# Side-chain replacements in a nanobody designed against a bacterial DUF2383 domain-containing protein

The target was a bacterial DUF2383 domain-containing protein.

Target sequence: MVKELQDIFRDVYIKERKLNMLYGILIEAGTIDNGFFVKARENQNGDLQMLQEINLQYGNQEIDSGILEKMGESLLQLRSSLKEREDLMREILKAENELVELYKNSLRFLTSDDQTRRLINRILTVKLFHKRELMDSLQTFTP

Starting nanobody (VHH), numbered sequentially along the chain: DVQLVESGGGLVQPGGSLRLSCAASESTSSDYSIAWYRQGPGEQRELVAVIFEGNSTLYADSVKGRFTISRDNAKNMVYLLMSNLRPEDTAVYYCNRDYDDPWGQGTQVTVSS

Here is the predicted structure of the unmutated complex.
Amino acid sequence: MVKELQDIFRDVYIKERKLNMLYGILIEAGTIDNGFFVKARENQNGDLQMLQEINLQYGNQEIDSGILEKMGESLLQLRSSLKEREDLMREILKAENELVELYKNSLRFLTSDDQTRRLINRILTVKLFHKRELMDSLQTFTP
Amino acid sequence: DVQLVESGGGLVQPGGSLRLSCAASESTSSDYSIAWYRQGPGEQRELVAVIFEGNSTLYADSVKGRFTISRDNAKNMVYLLMSNLRPEDTAVYYCNRDYDDPWGQGTQVTVSS
């Protein structure tokens, strides 16, 4: 139970860091400046700060900078293999779906930590809106 | 513990308006968020609008500019004012505090000529 939350929050933080880098790649690839994606990444930066504190609260250590650098290198290799903006958006949607499920799963175990439960529920709620907007945007790319 | 009861649904013509109500069975607080969801026939339940503890709000793009969520803490009520209704807004509407809380019976909204 506490160990399950510890594992979930570590996975969430790592996946959110990876997703943050994917948004960065999308934005640099020539995204529109009035940007849905820029707002999504800004919200995520705030979420990452709170998630790092939750991770420490649940006994996780700070993620090593070497792991983050290797993650960044792997994503840059992925960028060179993804030729279209749509492919990158689909990778982002896949990551958002995985995170939504992790957040839902954490709520099932958050029975006695109301403050963390409220924060996770707020993050999940924002992601559900964001995921829907991303799905709608992908539909317009498929004429 | 706290039960939320939806009401205010009905049959309305396209372009019409309805106000849905979400009533708490006990006193409520501005310390938690309340969200409206809807589920159309054969569809998954989707998030429509949320009002957070600081009274900030978010809306699904499909309803932005047409729907307004509001809170009256003195009456333990949250409202969803729906304007310029379209046939695709037809659904059972639910309010809930937390994603993992039990769902109520909901209130049916039908937009048809």

All structures and outcomes were computed rather than measured, with each effect read from a comparison of predicted interfaces.

## G54D

Replacing G54 in the binder's CDR2 with aspartate sent computed binding far above that of the starting design. Neither the glycine nor the aspartate made a persistent contact with the target in these models, so direct contacts did not explain the gain. Aspartate adds negative charge and restricts the backbone more than glycine does, and either property may have helped a loop that lay near target R122. This variant became the working design.

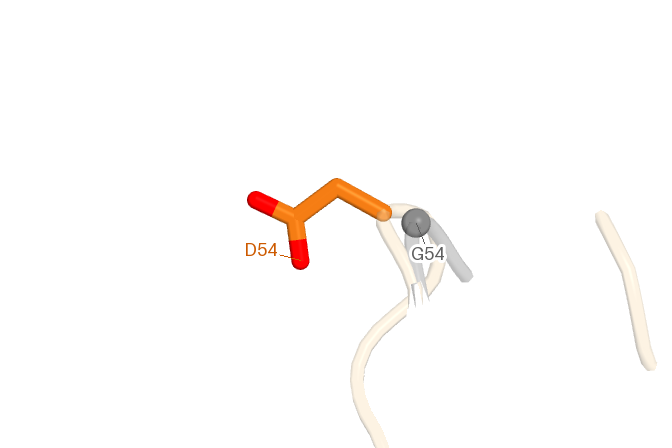
G54D, with no target residue near enough to draw; close-ups show the old side chain in gray, the new one in orange and target residues in blue. Dashes in these pictures mark polar contacts in a single prediction; the description keeps to bonds found in a majority of the models.

## D98Y

The CDR3 variant D98Y scored level with the working design. Binder D98 had formed a salt bridge with target R117 and a hydrogen bond to target N121. Tyrosine gave up both bonds and instead lay against target R117, R118 and N121, while binder R97 gained a backbone hydrogen bond to N121 but came near the like charge of R117. The gains and losses plausibly cancelled, and D98 was retained.

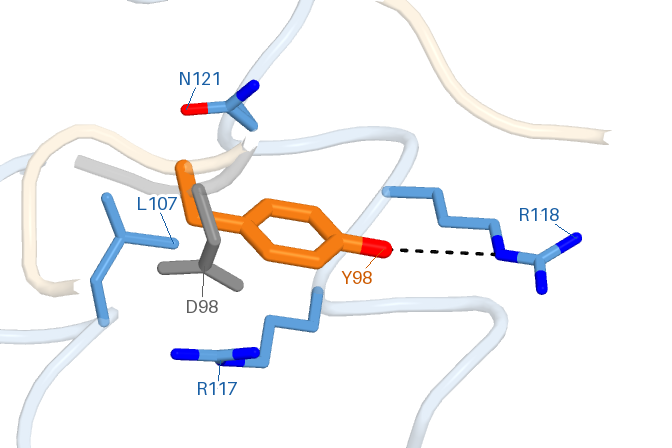
D98Y beside target L107, R117, R118 and N121.

## Y32Q and Y99K

With Y32Q in CDR1 and Y99K in CDR3, the nanobody was predicted to bind far worse. Binder Y32 had rested against target R118. Binder Y99 had contacted target K104 and L124, with a hydrogen bond to K104 and a backbone hydrogen bond to target N121. The variant could not be placed reliably on the target, leaving its contacts unknown. Exchanging a ring for a positive charge beside target K104 may have been unfavorable, but the two effects could not be separated. Neither replacement was kept.

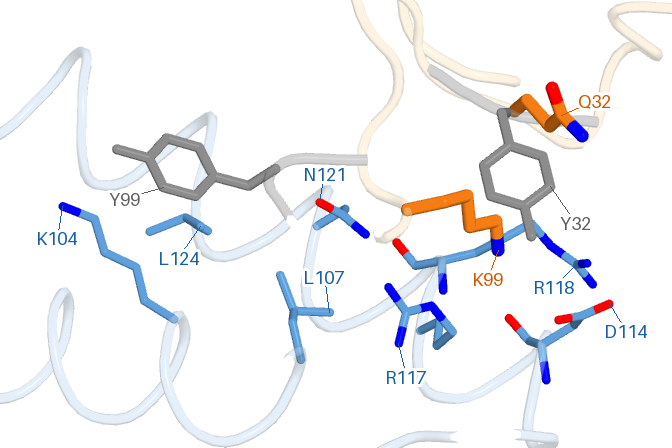
Y32Q and Y99K laid onto the earlier design's pose, with target K104, L107, D114, R117, R118, N121 and L124.

## Y99S

Computed binding fell steeply with Y99S alone. Serine held none of the tyrosine's contacts with target K104, N121 and L124, and the nanobody shifted. Binder S33 and S56 found hydrogen bonds to target N121 and R122, respectively, while binder Y32 left target R118 and binder L47 left target T125. The result suggested that position 99 was an anchor and that serine was too small to serve as one. The working design kept Y99.

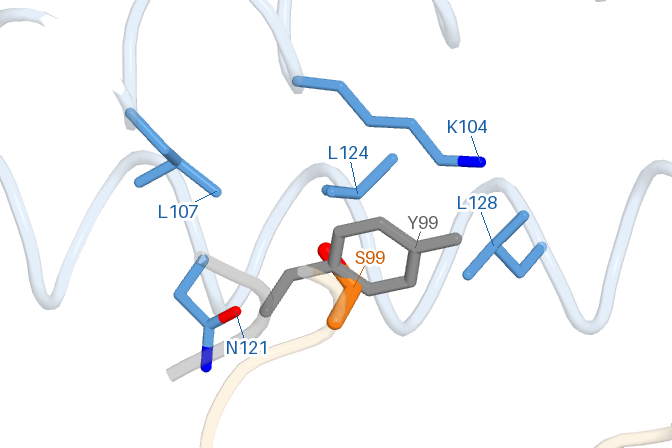
Y99S with target K104, L107, N121, L124 and L128.

## L58V

L58V, in CDR2, scored below the working design. Valine touched target F129 just as leucine had, but the salt bridge between binder E53 and target R122 disappeared. A side chain branched close to the backbone might have altered how CDR2 sat, although the contact at position 58 itself offered no explanation. The replacement was dropped.

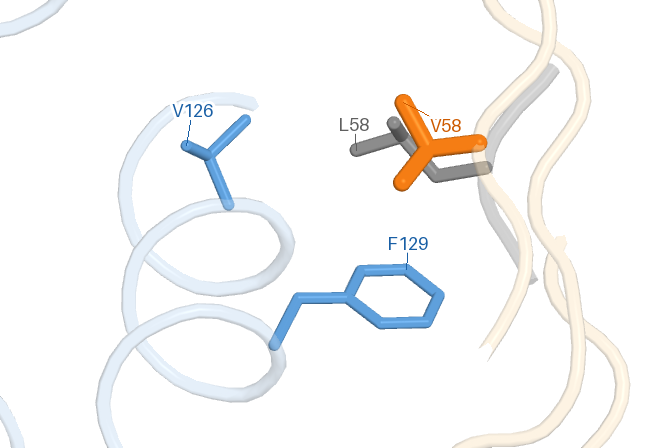
L58V near target V126 and F129.

## V50I

Lengthening binder V50 in CDR2 to isoleucine brought computed binding down sharply. Valine had fitted against both target T125 and F129, whereas isoleucine retained only T125. CDR3 also changed its contacts: binder Y99 reached target L128, and binder D100 traded contact with target L107 for a salt bridge with target R117. So large an effect from a single added carbon suggested that there was little spare room between position 50 and the target helix. Valine stayed.

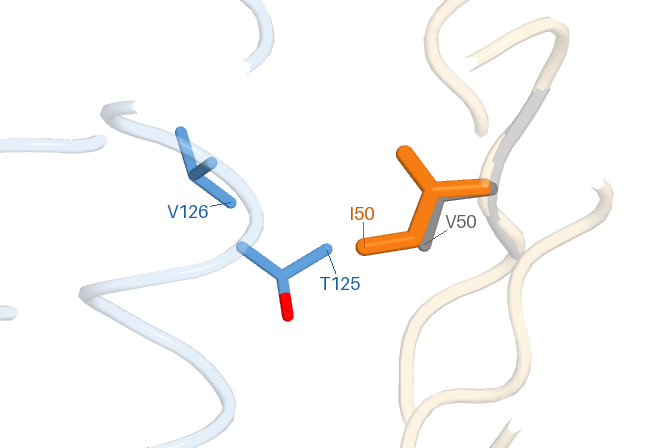
V50I with target T125 and V126, the old binder laid onto the new pose.

## F52A

The CDR2 variant F52A was predicted to bind much worse. The phenylalanine ring had lain against target R122 and V126, and with alanine the prediction settled on no dependable arrangement of the complex. A large ring can cover both the aliphatic stem of an arginine and a neighboring hydrophobic residue, a role that a methyl group probably could not fill. F52 was retained.

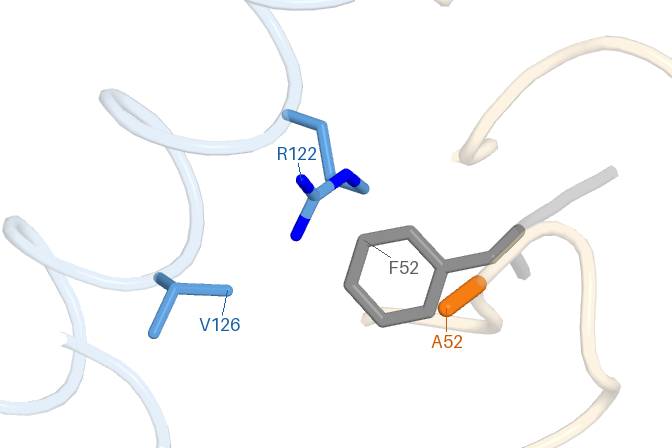
F52A with target R122 and V126.

## Y99H

Computed binding went up when binder Y99 was replaced by histidine. Histidine lost the tyrosine's interactions with target K104 and N121, but it stayed against target L124, reached target L128 and formed a hydrogen bond to target T125. Elsewhere, binder S33 gained a hydrogen bond to target N121, binder Y32 moved from target R118 to R117, and binder L47 moved from target T125 to L128.

The compact polar ring appeared to suit this site, offering a flat face to the leucines and a hydrogen-bonding partner to the threonine. That reading also fitted the serine variant, which had a polar group but no ring. Y99H joined G54D in the working design.

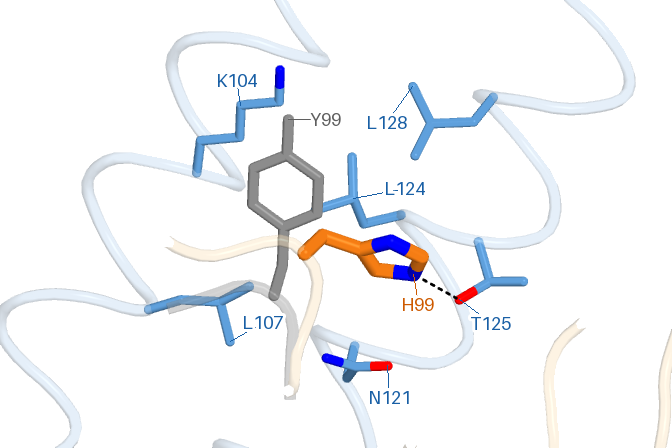
Y99H among target K104, L107, N121, L124, T125 and L128.

## V50I in the presence of H99

Made again in the design carrying H99, V50I scored below the working design. Here valine had contacted target T125, while isoleucine lay against target V126 and F129 with the nanobody in a different pose. Isoleucine was thus disfavored in both backgrounds, consistent with a close fit in which extra bulk disturbed the surrounding interface. It was not carried forward.

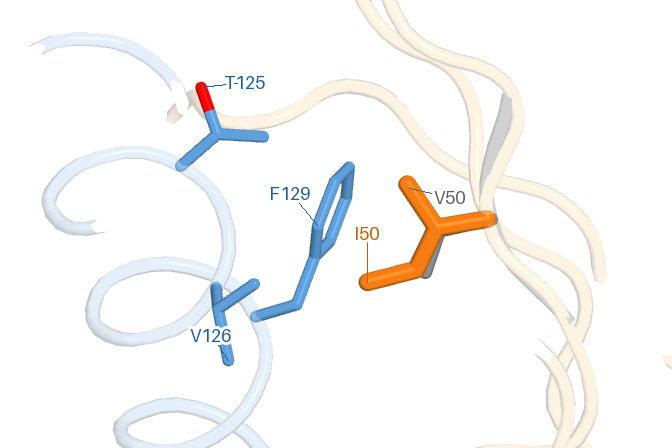
V50I with target T125, V126 and F129, the old binder superimposed on the new pose.

## S33L and D100V

A variant combining S33L in CDR1 with D100V in CDR3 was predicted to bind better. At binder position 33, a hydrogen bond to target N121 gave way to leucine packing against the same residue. At binder position 100, a salt bridge with target R108 was exchanged for valine contacts with target K104, L107 and R108.

Lysine and arginine have long hydrocarbon stems, which together with a leucine can form a nonpolar patch. Covering that patch may have been worth more than a salt bridge that had to compete with water. Neither replacement was tested alone, however, so the gain belonged to the pair. Both entered the working design.

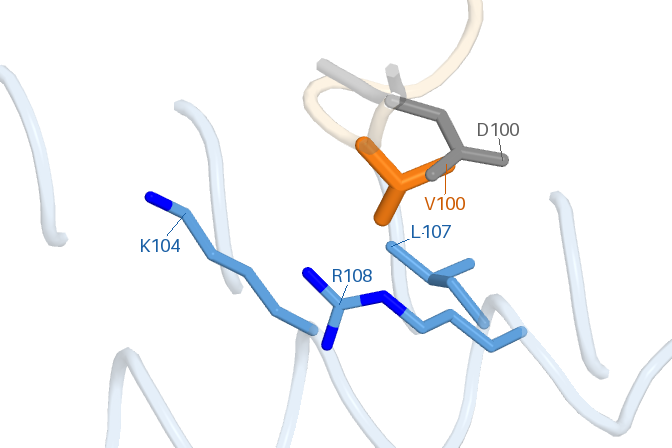
D100V beside target K104, L107 and R108.

## F52M and D98E

Together, F52M and D98E lowered computed binding. Methionine preserved the phenylalanine's contacts with target R122 and T125, and glutamate preserved the aspartate's salt bridge with target R117 and hydrogen bond to target N121. Binder E53, however, lost its salt bridge with target R122 and turned to target R117 and N121. That rearrangement, or the greater flexibility of both new side chains, could have accounted for the decline, which could not be assigned to either replacement. F52 and D98 remained.

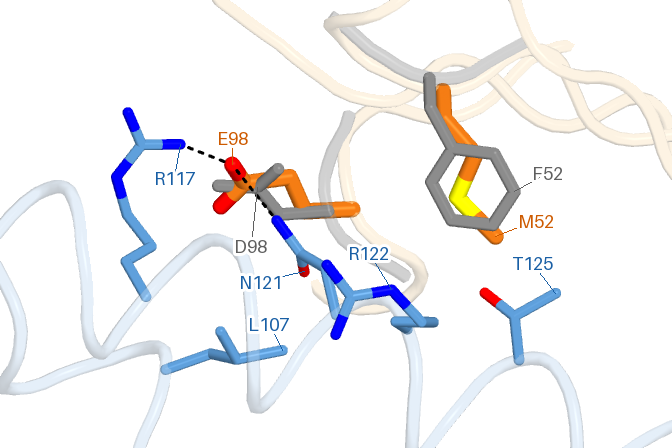
F52M and D98E with target L107, R117, N121, R122 and T125.

## D31Q

D31Q in CDR1 left computed binding essentially unchanged. Glutamine maintained the backbone hydrogen bond to target R117 but lacked the aspartate's salt bridge with target R118. That charge pair therefore seemed to contribute little on balance. The working design stayed as it was.

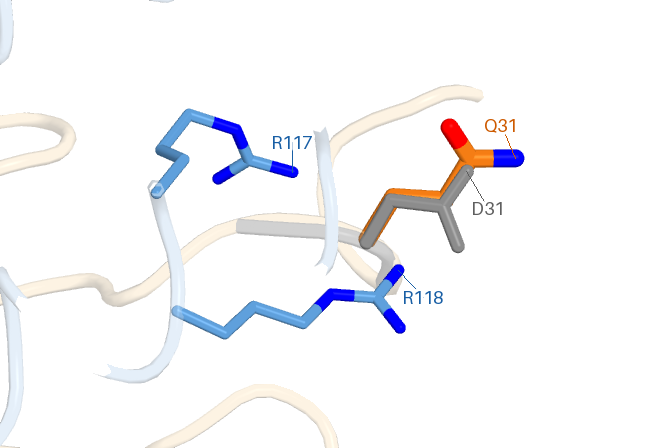
D31Q next to target R117 and R118.

## L33Y

With tyrosine in place of binder L33, the nanobody was predicted to bind worse. Both side chains rested against target N121, but the variant lost the backbone hydrogen bond between binder D31 and target R117. The rigid ring, bulkier than either serine or leucine, may have nudged CDR1 away from the helix. Leucine was kept.

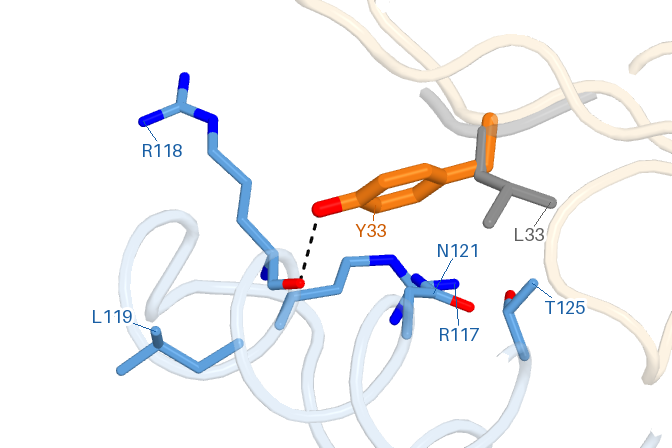
L33Y with target R117, R118, L119, N121 and T125.

## L58G and D101W

The pairing of L58G in CDR2 with D101W in CDR3 scored about even with the working design. By this stage binder L58 only grazed target T125, V126 and F129, and glycine retained a marginal contact with F129. Neither aspartate nor tryptophan at binder position 101 engaged the target consistently. Both positions appeared peripheral in this background, although opposing effects could not be excluded, particularly given the earlier decline with L58V. Neither replacement was adopted.

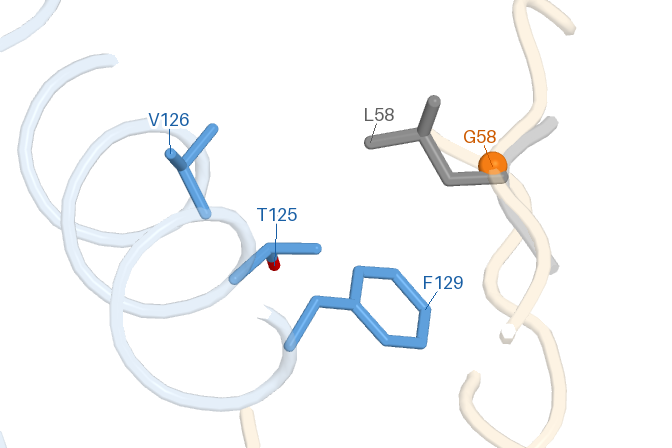
L58G near target T125, V126 and F129.

## Y32N

No appreciable change in computed binding followed the CDR1 replacement Y32N. Tyrosine had lain against target R117, which asparagine only brushed, and binder D31 came close to the like charge of target D114. The ring at position 32 thus seemed dispensable in this design. With no advantage to the replacement, Y32 stayed.

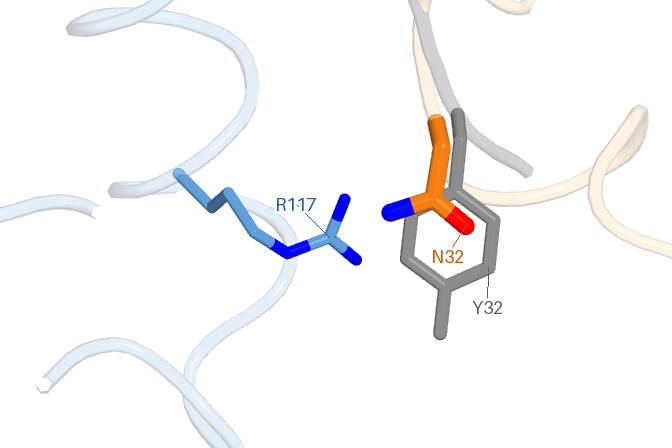
Y32N beside target R117.

## S30A and D31G

The CDR1 variant carrying S30A and D31G was predicted to bind about as well as the working design. Binder position 30 had no lasting target contact as either serine or alanine. Glycine at position 31 lost the salt bridge with target R118 and made its backbone hydrogen bond to R118 instead of target R117. As with D31Q, the acidic side chain appeared to matter little. The pair was not carried forward.

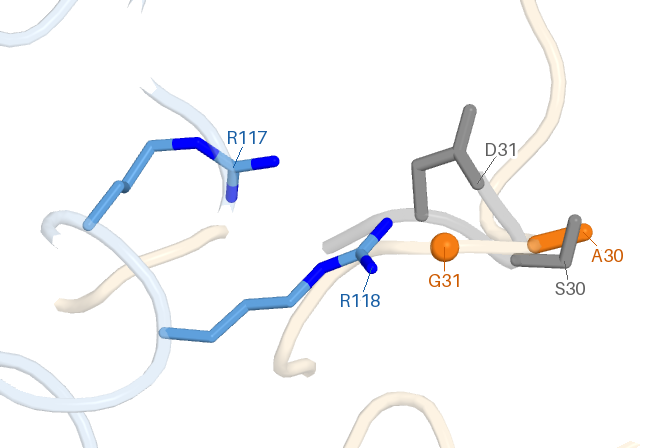
S30A and D31G with target R117 and R118.

## V50S and H99T

Computed binding went down with V50S in CDR2 and H99T in CDR3. Binder S50 touched target F129 rather than T125. Binder T99 stayed against target L124 and hydrogen-bonded to target N121, but lacked the histidine's contact with target L128 and its hydrogen bond to T125. Binder D31 and Y32 also lost their contacts with target R117. The withdrawal of both replaced positions from target T125 was a plausible cause, though their separate shares were unknown. Both replacements were discarded.

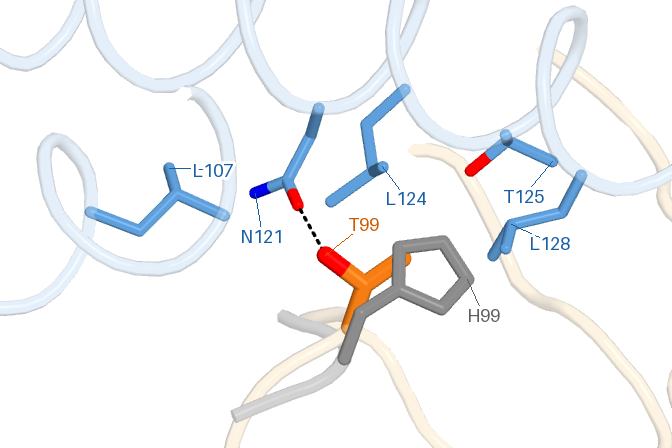
H99T among target L107, N121, L124, T125 and L128.

## The design carrying S33L, G54D, Y99H and D100V

The best design overall combined S33L, G54D, Y99H and D100V. It was predicted to bind far better than the starting nanobody, and its interface was modelled with confidence.

Final sequence: DVQLVESGGGLVQPGGSLRLSCAASESTSSDYLIAWYRQGPGEQRELVAVIFEDNSTLYADSVKGRFTISRDNAKNMVYLLMSNLRPEDTAVYYCNRDHVDPWGQGTQVTVSS

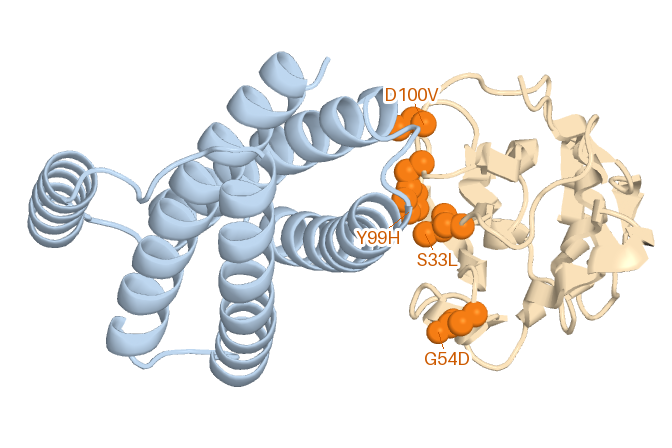
The whole final complex, with the target in pale blue, the binder in pale orange and the side chains that differ from the start as orange spheres.

The predictions favored a binder that fitted closely against the helical patch of target L124, T125, L128 and F129. Binder positions 50, 52 and 99 appeared to carry this core. They did best with valine at 50, phenylalanine at 52 and a ring at 99, where histidine surpassed tyrosine. Binder framework residues L47 and A60 also covered target F129. Beside the core, aliphatic side chains were favored as a pair, with binder L33 against target N121 and binder V100 against target K104, L107 and R108.

Acidic binder residues met the surrounding arginines: E53 and D54 paired with target R122, D98 with target R117, D31 with target R118 and E46 with target R132. Aspartate at 54 brought a large predicted gain, although its salt bridge was not evident when it was introduced. By contrast, the charges at binder positions 31 and 98 could be exchanged with little effect, as could the ring at 32.

The predictions argued against extra bulk at binder position 50, tyrosine at 33, valine at 58, and cutting the rings at 52 or 99 down to small side chains. Overall, they favored closely sized nonpolar and ring side chains at the center of the site, with acidic CDR2 residues facing target R122.